# Tuning a helical minibinder against a crab protein

The target is a reverse transcriptase zinc-binding domain-containing protein from Eubrachyura, possibly just one domain of it: MTTDLTDSLTNLQTTCNRHWDTELTDALQYTSLGRIRHDTRHHWWTHSPSRALDTAVTRLRIGHTRLNAHLHKLGMTDDPHCPWCPTYLDTPEHLLLQCPRHHSHRTALLQSLYPLLLRRPTLADLLGGSPDPGLAFKILKHTRTFLQKSGQLHRI

The starting design is a 65-residue minibinder: SMEEYREIAEILINYLKKQAKKYPFIKPDLEWWIKLYEEYKDKSEEALAFIVSQLMAIAEVVMQQ

Modelled complex:
């Protein structure tokens, strides 16, 4: 085995797994996911929508965000309110369903979701709460687009 | 393959159950995805791939703590 090829593969693998802890990395190393370091061109997770967007949706779903209502609960800010709506709490529900600053992007989101739900979506719908994985996936695609276009990823 | 996605999902679930002891705030979401995994693990490769992606997202939240 040549040192140059082994070093190159090791460097790529280290970069791809930079944020995983050792226990998870060890458990996955012999699966296709752990071996993906070598063949990233066709693996589904490297071609899926941004990992940052998926992480943001997860943070919104579990309520562990950088929104001011949560930071206030943690004692990290004195003001729990939306930066643009000073009388409203800065929550996932306010961001996704209420805040008028994001009105144009919310209108696009709701229009995209109407054929899928035929009703106004709930917060749970927007965050992947459907027991049908196919529907959940389709809805989450649109929620991710809203988060990306509204420029709010840095606050989640 | 479905078998490979099942293997990855079960490894992630195992890891996340341990992490939920340290970070209890992930428990309700983790329990939801475990329930969905058990329902679909023999039914649909596409559903499994989606579920794995969401389990990976929880793992990334944990590792950012």
């Amino acid at each position: 085995m040549t040192t140059d090829l082994t070093d190159s593969l090791t460097n790529l693998q280290t970069t791809c797994n930079r944020h995983w802890d050792t226990e998870l990395t060890d458990a996955l190393q012999y699966t296709s996911l752990g071996r993906i370091r070598h063949d990233t061109r066709h693996h589904w997770w490297t071609h899926s929508p941004s990992r940052a967007l998926d992480t943001a949706v997860t943070r919104l779903r579990i309520g562990h965000t950088r929104l001011n209502a949560h930071l206030h609960k943690l004692g990290m800010t004195d003001d729990p309110h939306c930066p643009w709506c000073p009388t409203y709490l800065d929550t996932p529900e306010h961001l996704l369903l209420q805040c008028p600053r994001h009105h144009s992007h919310r209108t696009a989101l709701l229009q995209s979701l109407y054929p899928l739900l035929l009703r106004r979506p709930t917060l749970a719908d927007l965050l992947g709460g459907s027991p049908d994985p196919g529907l959940a996936f389709k809805i989450l695609k649109h929620t991710r687009t809203f988060l990306q276009k509204s420029g709010q990823l840095h606050r989640i | 393959s479905m078998e490979e996605y099942r293997e990855i999902a079960e490894i992630l679930i195992n890891y996340l159950k341990k992490q939920a002891k340290k970070y209890p705030f992930i428990k309700p979401d983790l329990e939801w995805w475990i329930k969905l995994y058990e329902e679909y693990k023999d039914k649909s490769e596409e559903a499994l791939a989606f579920i794995v992606s969401q389990l990976m997202a929880i793992a990334e939240v944990v590792m950012q703590q």

The binder sets three helices against the target. Helix 1 follows target residues D21 to L33, helix 2 covers R61, I62 and the stretch from G129 to P133, and helix 3 runs past W44, W45 and the helix carrying R51 to R59. All structures and binding outcomes here are computed, not measured. Each step is compared with the parent sequence, the best design up to that point.

## Step 1: F25Q and Y40F

These helix 2 swaps are predicted to be very harmful, and the variant has no reliable placement. In the parent, F25 rests against target I62 and H64, while Y40 covers target P133 and hydrogen-bonds to the P131 backbone. Glutamine gives up a hydrophobic ring and phenylalanine a hydroxyl, so either could be responsible.

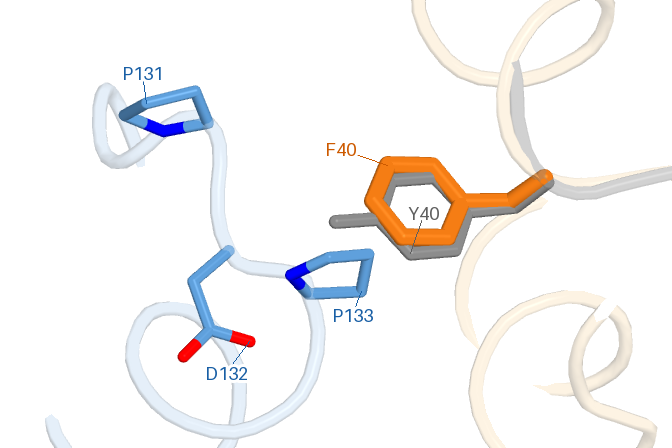
Y40F overlaid on the parent's pose near target P131 and P133, with the old side chain gray, the new one orange and target residues blue. Each close-up shows one of several predicted models, with close polar atoms joined by dashes; the description keeps to bonds found in a majority of the models.

## Step 2: F25L and V52I

Predicted affinity is far lower. Both swaps look mild: leucine keeps a hydrophobe facing target I62 and H64, and isoleucine adds one carbon in helix 3, where V52 meets target W44. With no dependable model of the complex, the contacts cannot explain the drop.

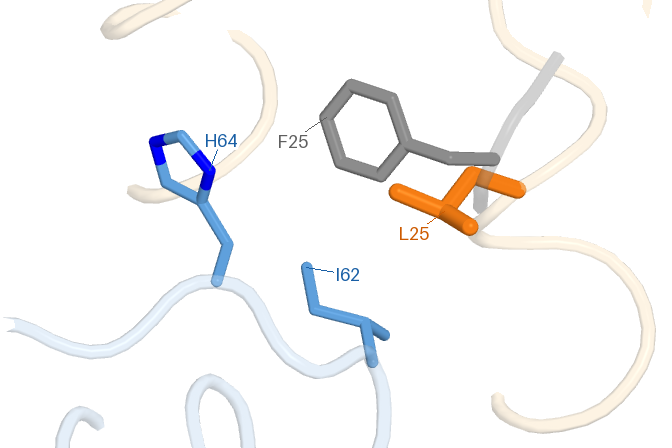
F25L beside target I62 and H64.

## Step 3: W33D and Y40V

This pair is predicted to be harmful, and the docking becomes uncertain. Binder W33, in helix 2, lies against target R61, where an aspartate offers a complementary charge but little surface. Valine at 40 cannot hydrogen-bond to target P131 through its side chain. Losing either aromatic could matter.

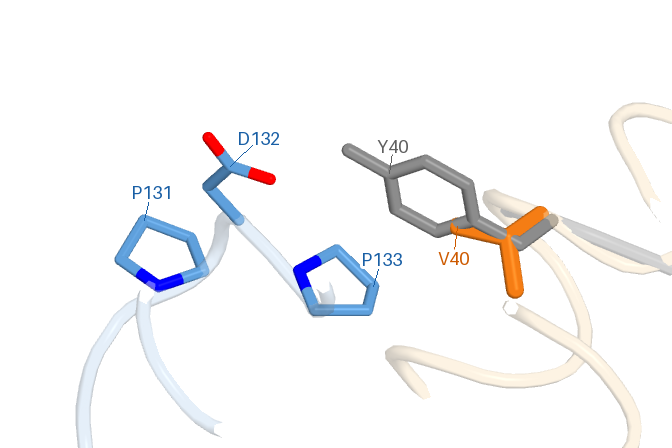
Y40V overlaid on the parent's pose, near target P131 and P133.

## Step 4: Y15L and F25S

Predicted affinity falls sharply, and no convincing arrangement emerges. Y15, in helix 1, hydrogen-bonds to target D21 and leans on E23 and L24. Leucine cannot make that bond, and serine at 25 probably leaves target I62 uncovered.

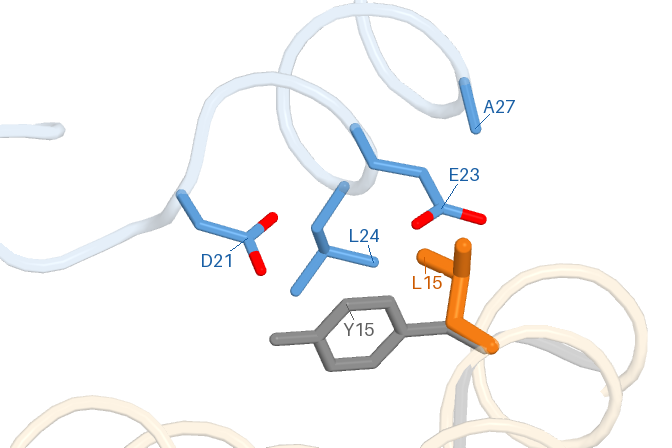
Y15L overlaid on the parent's pose, near target D21, E23 and L24.

## Step 5: Y40W

On its own, this swap is predicted to be harmful. Tryptophan could in principle cover target P133 and donate a hydrogen bond to P131, as tyrosine does, but the model is too uncertain to show whether the larger ring fits.

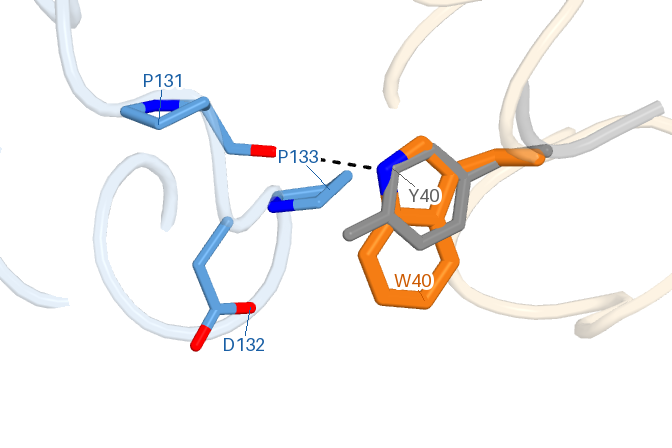
Y40W next to target P131, D132 and P133.

## Step 6: Y40W and M56Y

Predicted affinity is far higher, and this becomes the parent sequence. W40 keeps the bond to the target P131 backbone and the contact with P133. In helix 3, M56 touched target W20 and W45, whereas Y56 meets target L12, W20 and R51.

Comparison with step 5 shows that M56Y makes the difference, perhaps because a broad, rigid ring fits between these side chains better than flexible methionine. Whether W40 adds anything is unresolved.

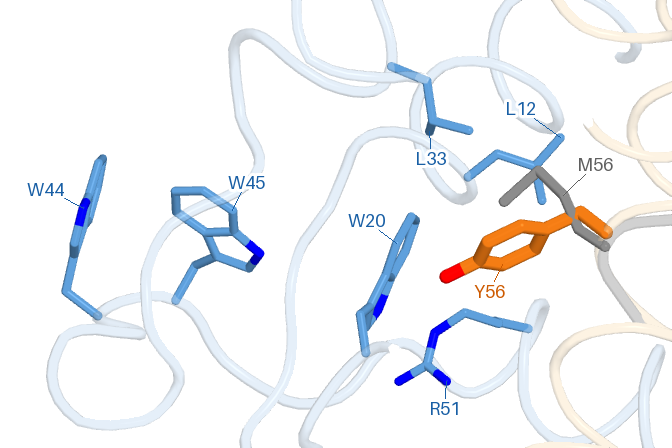
M56Y among target L12, W20, W45 and R51.

## Step 7: E60D

The swap is predicted to be harmless, with no clear gain, so the parent stays. The shorter acid in helix 3 preserves the salt bridge to target R51 and also contacts and hydrogen-bonds to T55. Either length apparently serves.

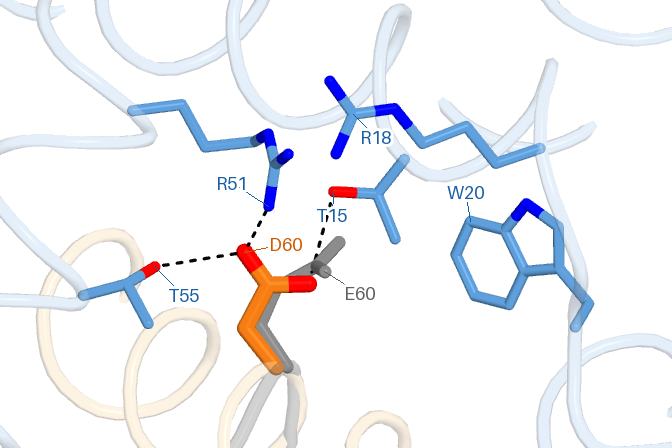
E60D near target R51 and T55.

## Step 8: K18L and F25H

Together these are predicted to be very harmful. K18, in helix 1, loses its salt bridge to target E23, and leucine finds no lasting partner. H25 still touches target I62 and H64, though with a more polar ring. Binder E4 also lets go of target S32, so a loosened helix 1 may contribute, despite some new helix 3 contacts.

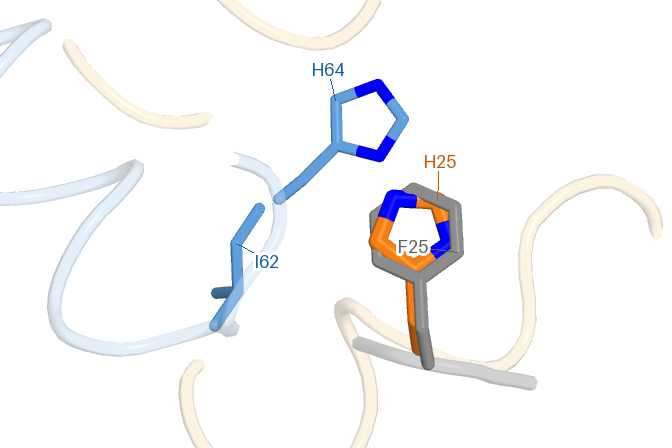
F25H against target I62 and H64.

## Step 9: D29M and Q54N

Predicted affinity is much lower, with no trustworthy binding mode. Both positions hold target R61: D29 by a salt bridge from helix 2, Q54 by a hydrogen bond from helix 3. Methionine removes the charge and asparagine shortens the reach, plausibly leaving the arginine poorly paired.

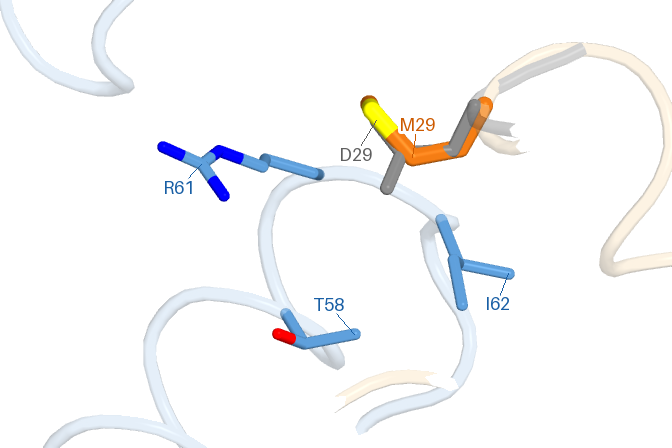
D29M near target T58, R61 and I62.

## Step 10: I26M and Q64D

The prediction is for far lower affinity. Position 26, in helix 2, only grazes target I62 before and after. At the end of helix 3, the hydrogen bond from Q64 to target R59 becomes a salt bridge from D64. That looks favorable, so the contacts do not account for the loss.

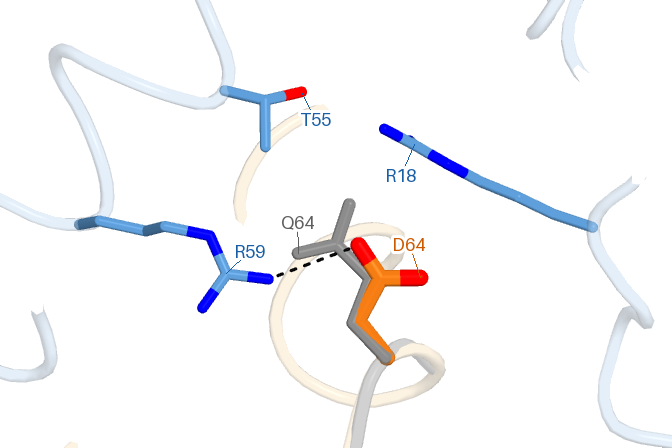
Q64D near target T55 and R59.

## Step 11: I11E

This swap is predicted to be helpful and is carried forward. I11, in helix 1, sat against target A27 and L28; E11 instead forms a salt bridge with target R35, and the complex rearranges. Binder L12 and Y56 now reach target I36, and E60 gains a salt bridge to target R37, while E4 leaves target S32. The benefit probably comes from this whole new fit as well as from the added charge pair.

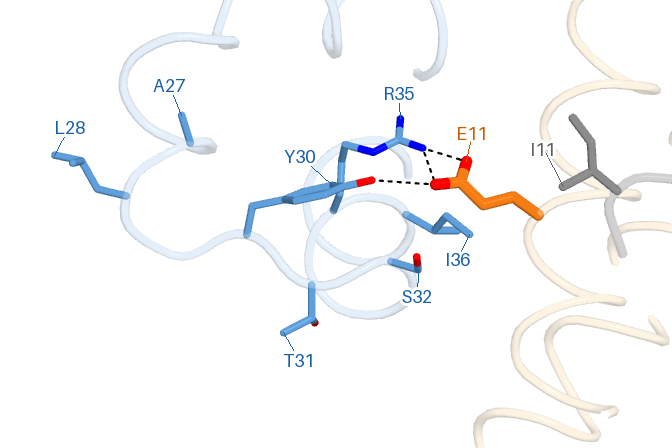
I11E with target A27, L28, R35 and I36.

## Step 12: Y5V and F25L

Predicted affinity is essentially unchanged, and the parent is retained. Position 5, in helix 1, only brushes the target with either residue. L25 keeps the contacts with target I62 and H64, so an aromatic is not essential here. The drop in step 2 may therefore reflect V52I or the earlier background.

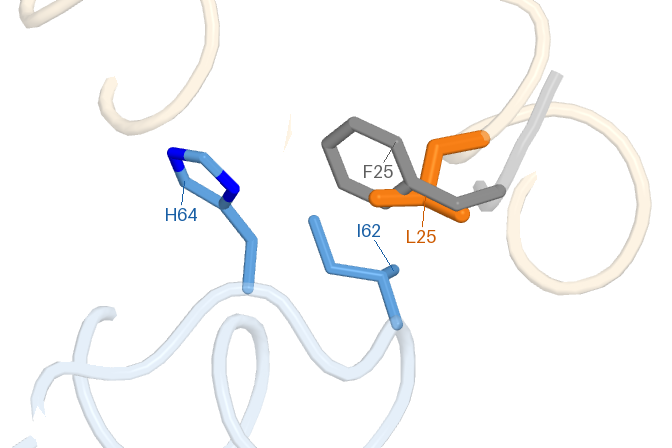
F25L facing target I62 and H64.

## Step 13: S53W and A57K

These helix 3 swaps are predicted to be strongly harmful. S53 touched target W45, and W53 adds W44 and D54; A57 touched target D54, and K57 adds T58. However, the binder repositions, losing its salt bridges to target R35 and R37 and the contact between its L12 and target I36. The added bulk probably prevents the closer fit that small residues allow.

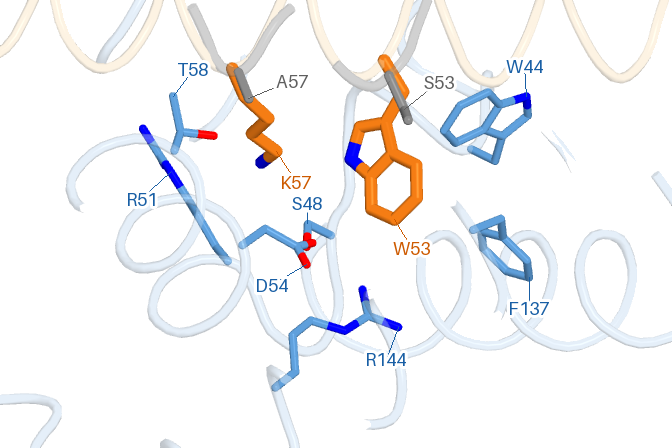
S53W and A57K near target W44, D54 and T58.

## Step 14: Q54S and V61T

Predicted affinity drops steeply, and the binder's position is unresolved. In helix 3, serine is probably too short to replace the Q54 bond to target R61, and threonine puts a hydroxyl where V61 lies against target T58 and R59. As in step 9, the effect of shortening Q54 is not isolated.

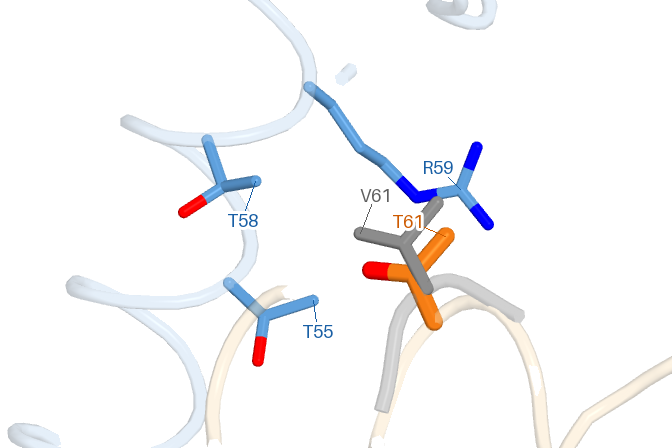
V61T overlaid on the parent's pose, near target T58 and R59.

## Step 15: E11I and W32H

The combination is predicted to be harmful. I11 returns to target A27 and L28, and the interactions with target R35, I36 and R37 disappear, largely undoing step 11. In helix 2, W32 spanned target G129, S130 and P131, whereas the smaller H32 reaches only G129. The reversal could explain the loss, leaving the cost of histidine unclear.

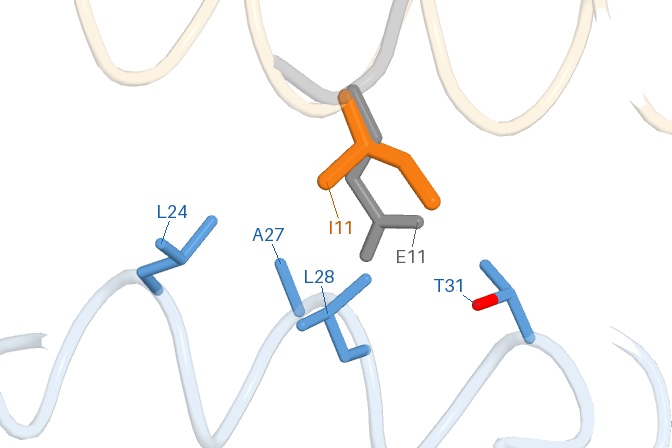
E11I near target A27, L28 and T31, with the old binder overlaid on the new pose.

## Step 16: L12V and L36E

Much lower affinity is predicted, and no credible complex forms. Binder L12, in helix 1, touches target I36, and binder L36, in helix 2, touches target P131. Valine shortens one hydrophobic contact, and glutamate brings a charge to the other, where proline offers no compensation.

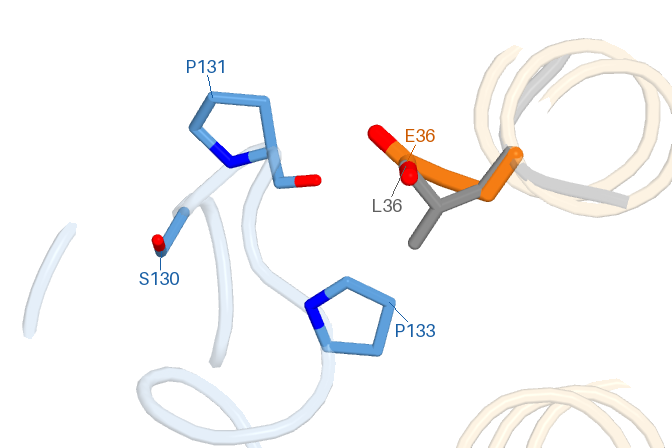
L36E overlaid on the parent's pose, near target P131 and P133.

## Step 17: I8L and E45K

Predicted affinity is lower. In helix 1, L8 makes fuller contact with target I36 than I8 did, while binder position 45, in helix 3, has no persistent partner either way. The contacts offer no explanation, though the charge reversal might be unfavorable near an arginine-rich site.

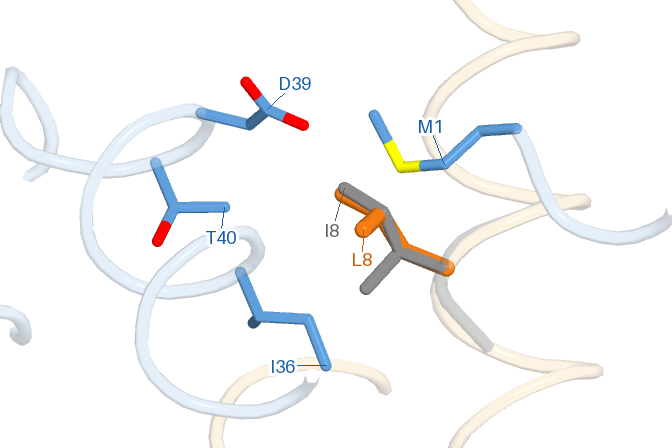
I8L near target I36 and T40, with the old binder overlaid on the new pose.

## Step 18: A49I and E60D

These helix 3 swaps are predicted to be helpful, and both enter the parent sequence. A49 had no stable contact, whereas I49 reaches target H43 and W45. D60 keeps the salt bridges to target R37 and R51. Binder Y5 gains a hydrogen bond to target H43, and W40 regains its bond to the P131 backbone.

Since E60D was neutral in step 7, the new hydrophobic contact is the likelier cause, but that test used a different fit and does not settle it.

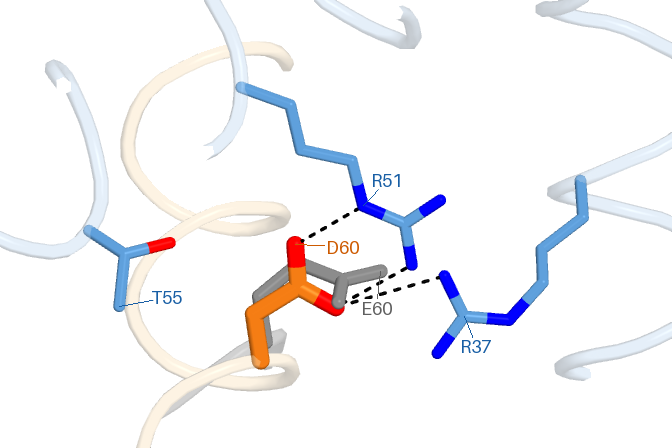
E60D with target R37, R51 and T55.

## Step 19: M63W

This swap is predicted to be harmful and is dropped. Near the end of helix 3, M63 touches target Y30, while W63 meets target L33 instead. Binder I8 loses target T40 and Y56 loses target T46, suggesting that the large ring disturbs the surrounding fit.

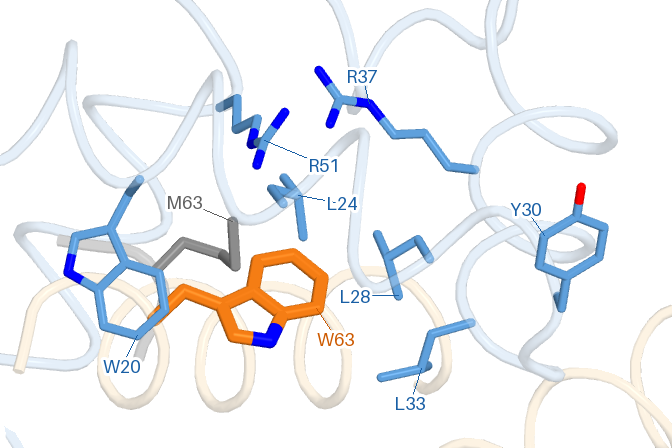
M63W near target Y30 and L33.

## What the target wants from a binder

The best design comes from step 18 and carries I11E, Y40W, A49I, M56Y and E60D. Its modelled interface is confident, and its predicted affinity is far higher than at the start.

Final sequence: SMEEYREIAEELINYLKKQAKKYPFIKPDLEWWIKLYEEWKDKSEEALIFIVSQLYAIADVVMQQ

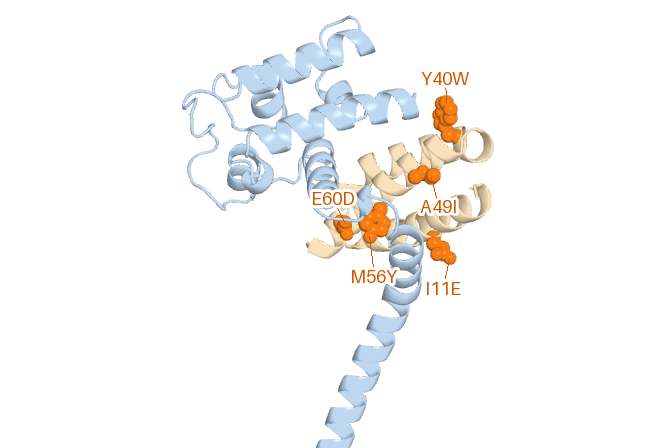
The final complex, with the target pale blue, the binder pale orange and the changed side chains as orange spheres.

The predictions favor polar partners for the target's arginines: glutamate at binder position 11 for R35, an acid of either length at 60 for R37 and R51, and D29 and Q54 for R61. Neutral Q64 serves target R59.

They also favor well-fitted hydrophobic surfaces. The clearest case is binder Y56, which ends up among target I36, R37, W45, T46 and R51. Nearby, binder I49 covers target H43 and W45, and L12 meets target I36. Position 25 takes phenylalanine or, in the later fit, leucine against target I62 and H64. Binder W32, L36, W40 and the untested F50 cover the region around target P131 and P133, with W40 bonding to the backbone.

The changes to avoid appear to be extra bulk at 53, 57 or 63, polar residues at 25 or 36, and weakening the hold on target R61. Most of these were tested only in pairs, so the individual warnings are tentative. Added contacts alone do not ensure higher predicted affinity, particularly when they displace others.